# A helical minibinder against SaeR

SaeR is a DNA-binding response regulator from Bacillota. The site in question spanned one of its helices, the acidic loop that follows, and a neighbouring patch of strand and loop bearing aromatic side chains.

Target sequence: MDKNKRETLVNGKRIDLTIKEFDLLWLLASENKRVFSKSELLERVWGYEYDGDANTINVHIFHLREKLQVSDDVPVFIKTVWGLGYKFEMEVTE

Starting binder, 63 residues: PNPAERARIEAEIEENRKEVRALRKQYRAVGKEKEPDFFKADMLQAQITKHQERIMVLKRQLQ

Here is the predicted structure of the unmutated complex.
Amino acid sequence: MDKNKRETLVNGKRIDLTIKEFDLLWLLASENKRVFSKSELLERVWGYEYDGDANTINVHIFHLREKLQVSDDVPVFIKTVWGLGYKFEMEVTE
Amino acid sequence: PNPAERARIEAEIEENRKEVRALRKQYRAVGKEKEPDFFKADMLQAQITKHQERIMVLKRQLQ
């Protein structure tokens, strides 16, 4: 990820993310394998006073995952930890 | 691995790839629904991960 240009590359392909999608991915990727609850993601990305639809995080995770899957060979980066939340995990092949 | 063993491993890799393609199609279809089932979407992603992990194990056997 290149935070200065707000560019996201997956296997060399540029992926266009909205501002919130980028911030969500950046937060998750900043701590590999750390589990963030949905509430924590809402607070960290939308702010403590966020009072909108709780479904907002579900929609953003869905679209972010969809945009990151540029080909069949791209691994799932954002993984669900059932009952707890989501984490970013980059698989190591070696 | 010998040629027969290699062919079997490659066939299993391709079967897992077919499952991934089918699951990704289902995932995109969830997003087209008027009221998307996000629990199903999360389940589909977990299934994709399982198949992709199997593919990586199999690819290591070819090396």

All structures and effects on binding described here were computed with a model, not measured. Mutations were made only in the binder, each time in the best design so far, called the parent.

## Both sides of the site

The first mutant was R24K/D42E/M56Q. On helix 1, R24 lay against SaeR's Q69, S71 and D72. On helix 2, D42 paired with target R65 and hydrogen-bonded to Y86, while M56 touched target E91. The combination was expected to help greatly and became the parent. E42 kept those partners and added a hydrogen bond to target T80, plausibly through its longer reach. K24 retained a salt bridge to target D72, and Q56 bonded to the D73 backbone, so the credit could not be assigned to one mutation.

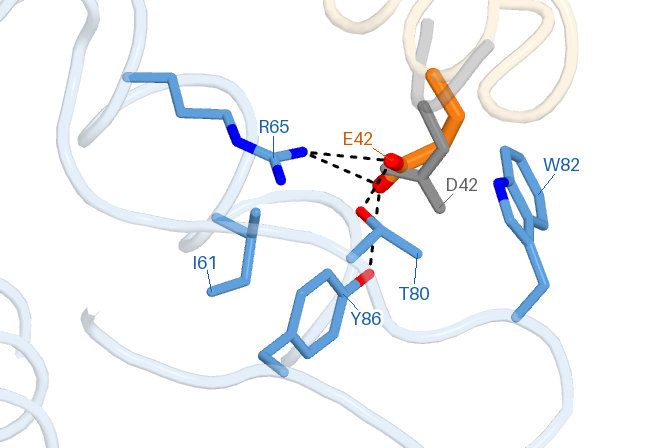
D42E among target R65, T80, W82 and Y86, with the old side chain gray, the new one orange and target residues blue. These views use one predicted model apiece and draw its polar contacts as dashes; the text goes by what most predictions agree on, which may be fewer bonds.

K24R/Q52N/Q56M reversed two of those changes and shortened Q52, which hydrogen-bonded to SaeR's Q69 and the backbone of S71, D72 and V74. This was expected to hurt badly. Of those bonds, N52 kept only the one to V74, suggesting that an amide one carbon shorter could not span the loop.

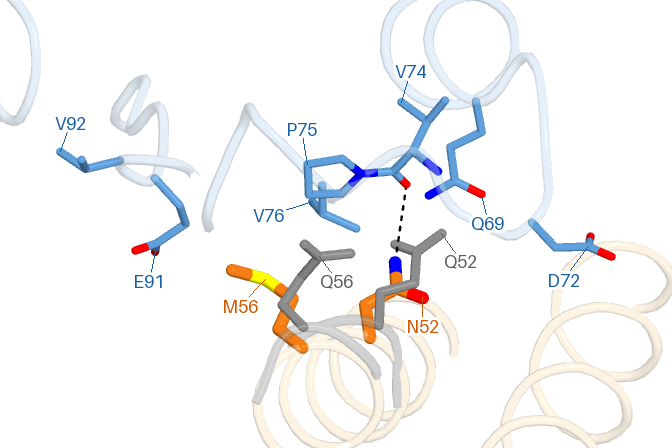
Q52N and Q56M with target Q69, D72, V74 and E91.

In I9K/Q45N/Q56F, I9 had no steady partner, Q45 rested on target R65, and Q56 bonded to the target's D73 backbone. The set was expected to help and was carried forward. N45 stayed on R65, F56 and binder E53 met target V92, and binder R60 paired with target E94. Engaging SaeR's C-terminal end may have outweighed the lost hydrogen bond.

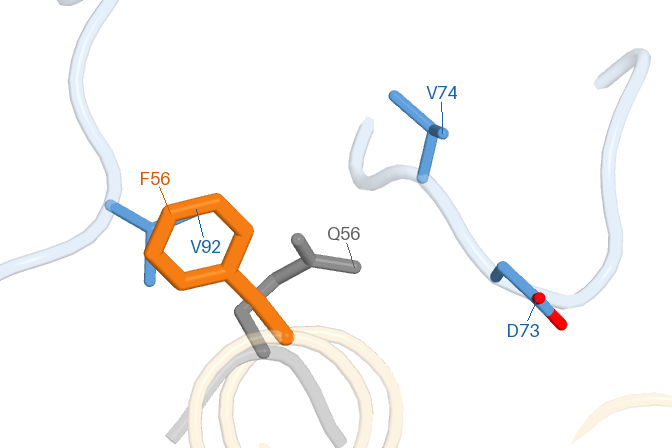
Q56F near target D73, V74 and V92.

## The target helix and its flanks

F38R/K59P/R60K replaced the ring lying across SaeR's N58, V59 and F62, along with residues salt-bridged to its D73 and E94. The mutant was expected to hurt binding severely, and it could not be placed reliably on the target. A charge on the hydrophobic patch or a proline in helix 2 could each have been responsible.

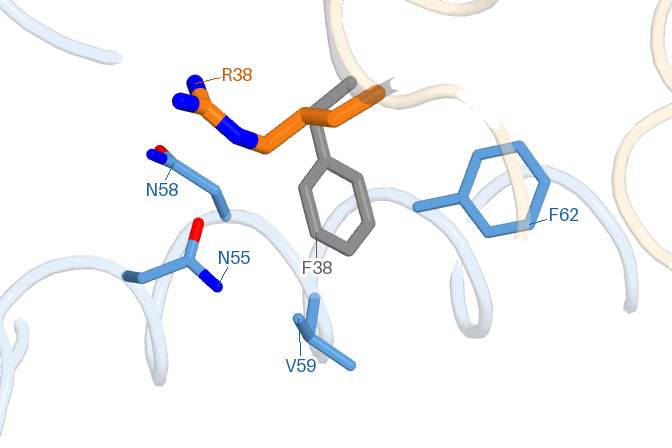
F38R beside target N55, N58, V59 and F62.

F38N/E42R/R60E removed the same ring and reversed the charges facing target R65 and E94. These changes, too, were expected to hurt greatly. No dependable complex emerged, probably reflecting lost hydrophobic contact and like charges brought together.

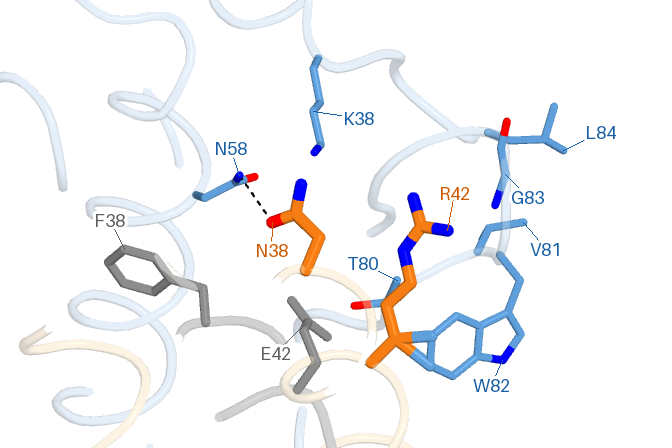
E42R and F38N with target N58, T80 and W82.

Before R21M/G31D/F56Y, R21 paired with target D72, G31 grazed target F62, and F56 touched target V92. The mutations were expected to hurt considerably. The binder shifted, with M21 out of steady contact, Y56 against target D73, V74 and P75, and K24 turned toward target F62 and E66. Losing the charge at position 21 may have let helix 1 slide.

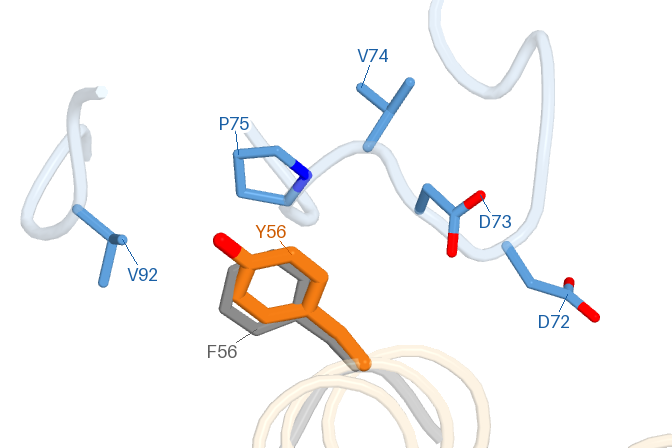
F56Y near target D73, V74, P75 and V92, with the old binder superimposed on the new pose.

P1S/P3L/N45Q changed two prolines with no lasting target contact and restored glutamine where N45 touched SaeR's R65. It was expected to help, and this mutant became the parent. Q45 touched the same arginine, while S1 and L3 found no steady partners, so the contacts did not explain the gain.

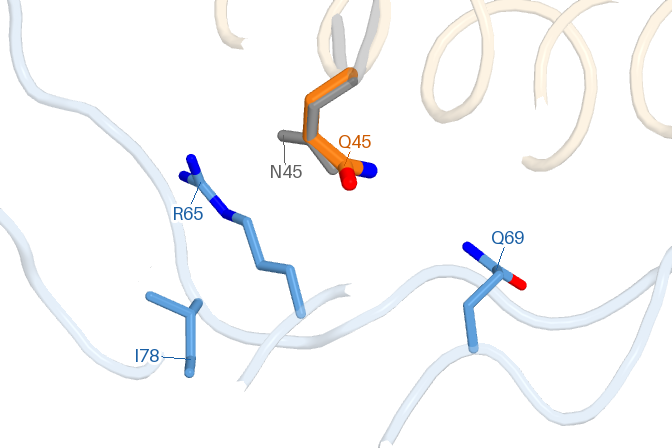
N45Q beside target R65, Q69 and I78.

R17M/F38Y/A41M altered R17, which paired with target D73, and two residues resting on target F62. Together they were expected to hurt substantially. The salt bridge disappeared and Y38 left target V59 and F62, while binder Y27 lost its bond to the F62 backbone and binder V30 lost contact with that residue. M41 remained on F62, where its bulk may have displaced its neighbours.

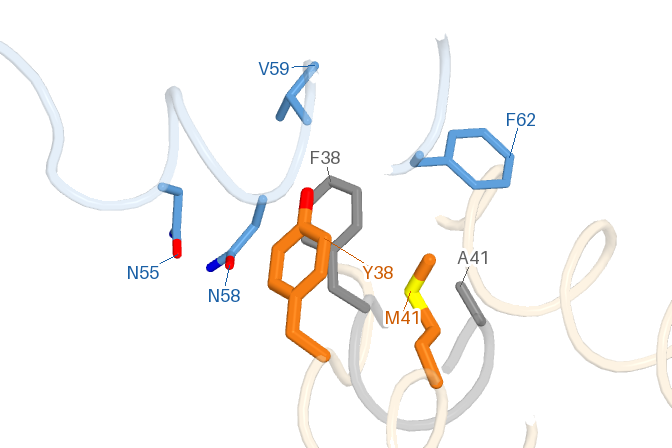
F38Y and A41M with target N55, N58, V59 and F62.

## The acidic loop

In K24L/Q52S/E53V, K24 had paired with target D72, Q52 had held the loop backbone, and E53 had brushed target K79. The trio was expected to hurt a great deal. L24 could form no salt bridge, and S52 scarcely reached target V74 and V76. New contacts from V53 to target V92 and E94 apparently could not compensate.

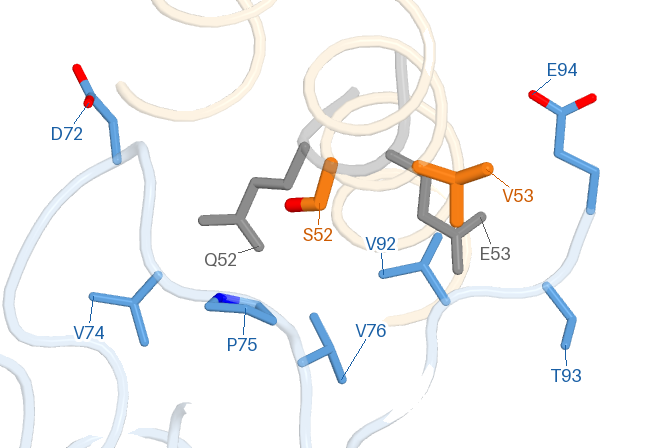
Q52S and E53V with target V74, V76, V92 and E94.

F39K/I48K/Q52H replaced F39, which leaned on SaeR's W82, I48, which skimmed its Q69, and the loop-binding glutamine. Expected to hurt heavily, it yielded no convincing binding arrangement. Histidine's rigid ring probably could not reproduce the amide's hydrogen bonds, though losing the aromatic contact may also have mattered.

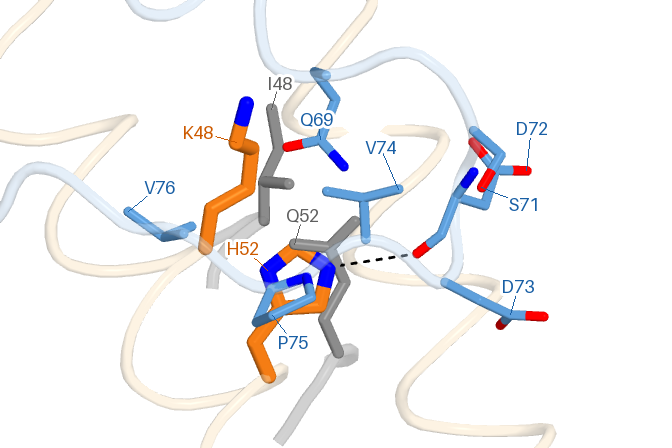
Q52H and I48K near target Q69, S71, D72 and V74.

K24R/Q52K/F56Y changed two loop contacts and F56, which in this parent no longer had a steady partner. The result was again expected to hurt greatly. K52 bonded to target Q69 and the V74 backbone but missed S71 and D72, and R24 made no salt bridge. Lysine only donates hydrogen bonds, whereas glutamine also accepts them, which may suit an exposed backbone better.

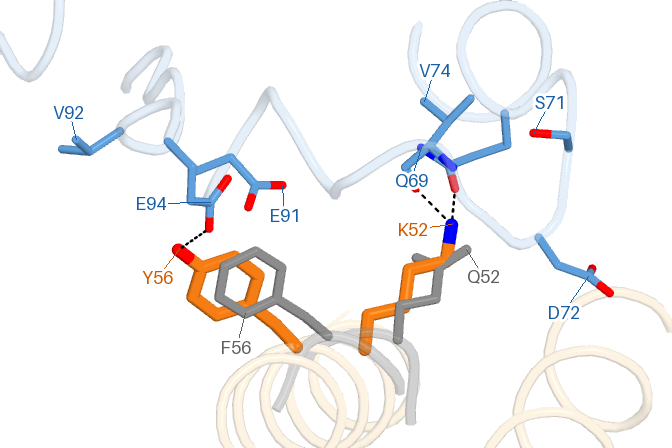
Q52K and F56Y with target Q69, V74, E91 and V92.

## Across the helix and loop

With R21S/F38Y/R60A, the contacts concerned were R21's salt bridge to target D72 and F38's seat on the target helix; R60 had no lasting contact in this parent. This was expected to hurt markedly. Y38 still touched target V59 and F62, and S21 hydrogen-bonded to D72, but binder R17 and V20 lost their hold on the loop. The damage may therefore have arisen there, rather than from the tyrosine hydroxyl.

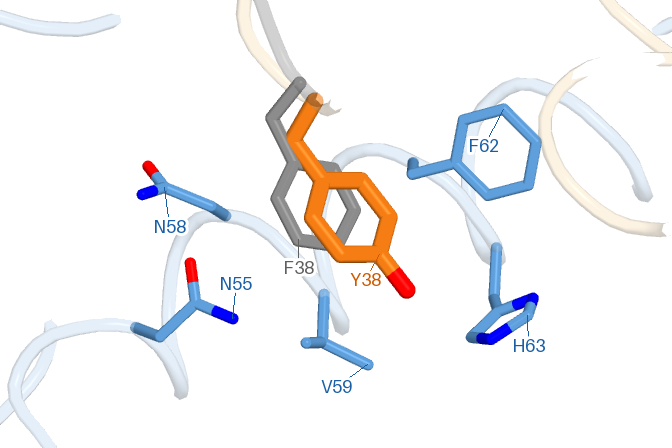
F38Y among target N58, V59, F62 and H63.

R21I/K24Q/I48F neutralized both charged partners of SaeR's D72 and enlarged I48, which only grazed its Q69. The changes were expected to hurt by a wide margin. F48 settled against target Q69 and V76, but the salt bridges to D72 vanished, as did binder R17's to D73 and binder Q52's bond to Q69. Extra hydrophobic contact seemed a poor substitute for this polar network.

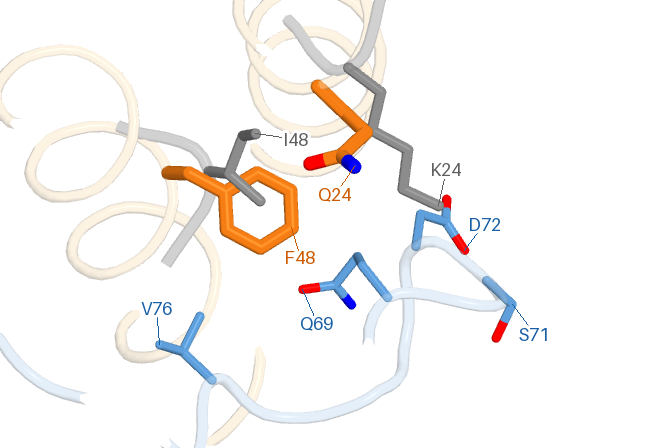
K24Q and I48F with target Q69, S71, D72 and V76.

V20L/E42A/Q52F enlarged a valine touching target D72 and removed the polar groups that engaged target R65, T80, Y86 and the loop backbone. It was expected to hurt severely, and the binder's position became uncertain. Neither alanine nor phenylalanine offers side-chain hydrogen bonds, so both sides of the site probably suffered.

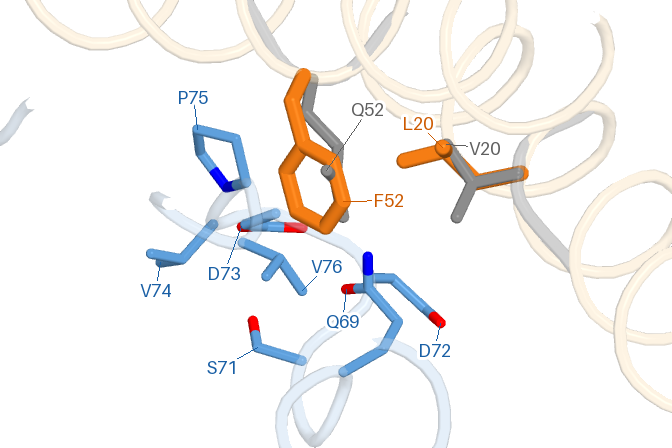
Q52F and V20L near target Q69, D72 and V74, with the mutant superimposed on the parent's pose.

K24Y/F38N/R60H exchanged the lysine at target D72, the ring over target V59 and F62, and the unengaged R60. These mutations were expected to hurt greatly. With no trustworthy complex to inspect, a reasonable guess was that contacts with the loop and helix had weakened together.

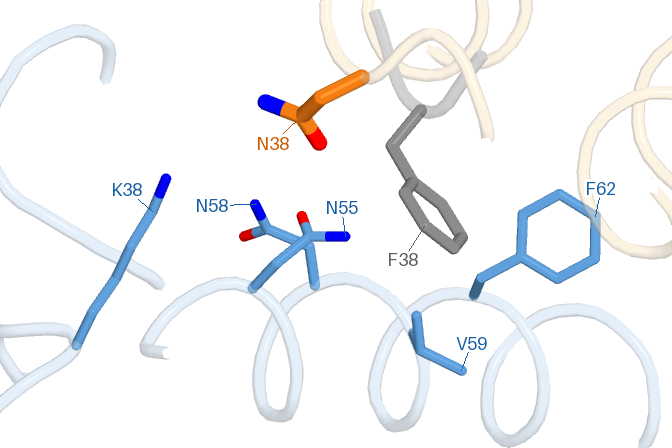
F38N beside target N55, N58, V59 and F62.

In A41M/Q52A/K59R, A41 had sat against target F62, Q52 against the loop, and K59 opposite target D73. The combination was expected to hurt badly and gave no reliable placement. Since R59 preserved the charge, the missing amide and crowding at position 41 were the likelier causes.

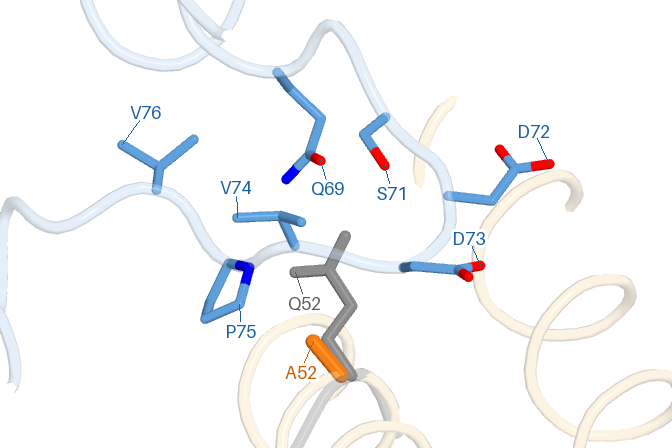
Q52A near target Q69, S71, D72 and V74, with the mutant overlaid on the parent's pose.

## What SaeR wanted from a binder

The best design was the parent established by P1S/P3L/N45Q. Its net changes from the start, P1S/P3L/I9K/R24K/D42E/M56F, were expected to help greatly, and its interface was predicted with confidence.

Final sequence: SNLAERARKEAEIEENRKEVRALKKQYRAVGKEKEPDFFKAEMLQAQITKHQERIFVLKRQLQ

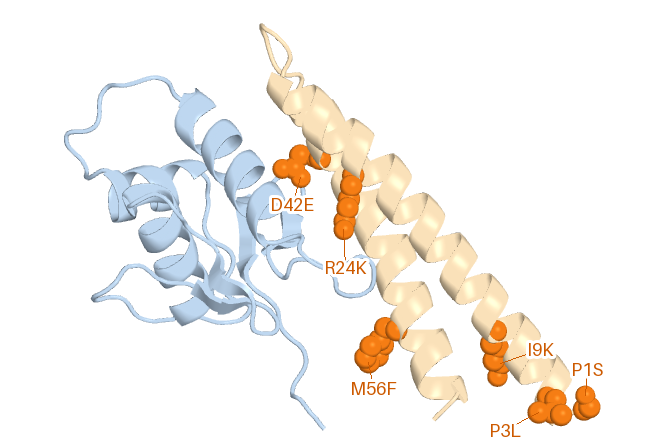
The final complex, with SaeR pale blue, the binder pale orange and side chains that differ from the start as orange spheres.

Because mutations always came in groups, preferences at single positions remained inferences. At SaeR's acidic loop, the predictions favored glutamine at binder position 52 to hydrogen-bond with the backbone, supported by positive charges from R17, R21, K24 and K59 around target D72 and D73. On the target helix, they favored binder F38 over V59 and F62, accompanied by the binder's Y27, V30 and small A41. Beside that, they favored binder E42 reaching target R65, T80 and Y86, with aromatic binder F39 against target W82.

The predictions disfavored every mutant that replaced the binder's Q52 or F38, neutralized R17, R21 or K24, enlarged A41, or removed the acid at position 42. A proline within helix 2 was also suspect. Added contacts elsewhere did not make up for losing these anchors.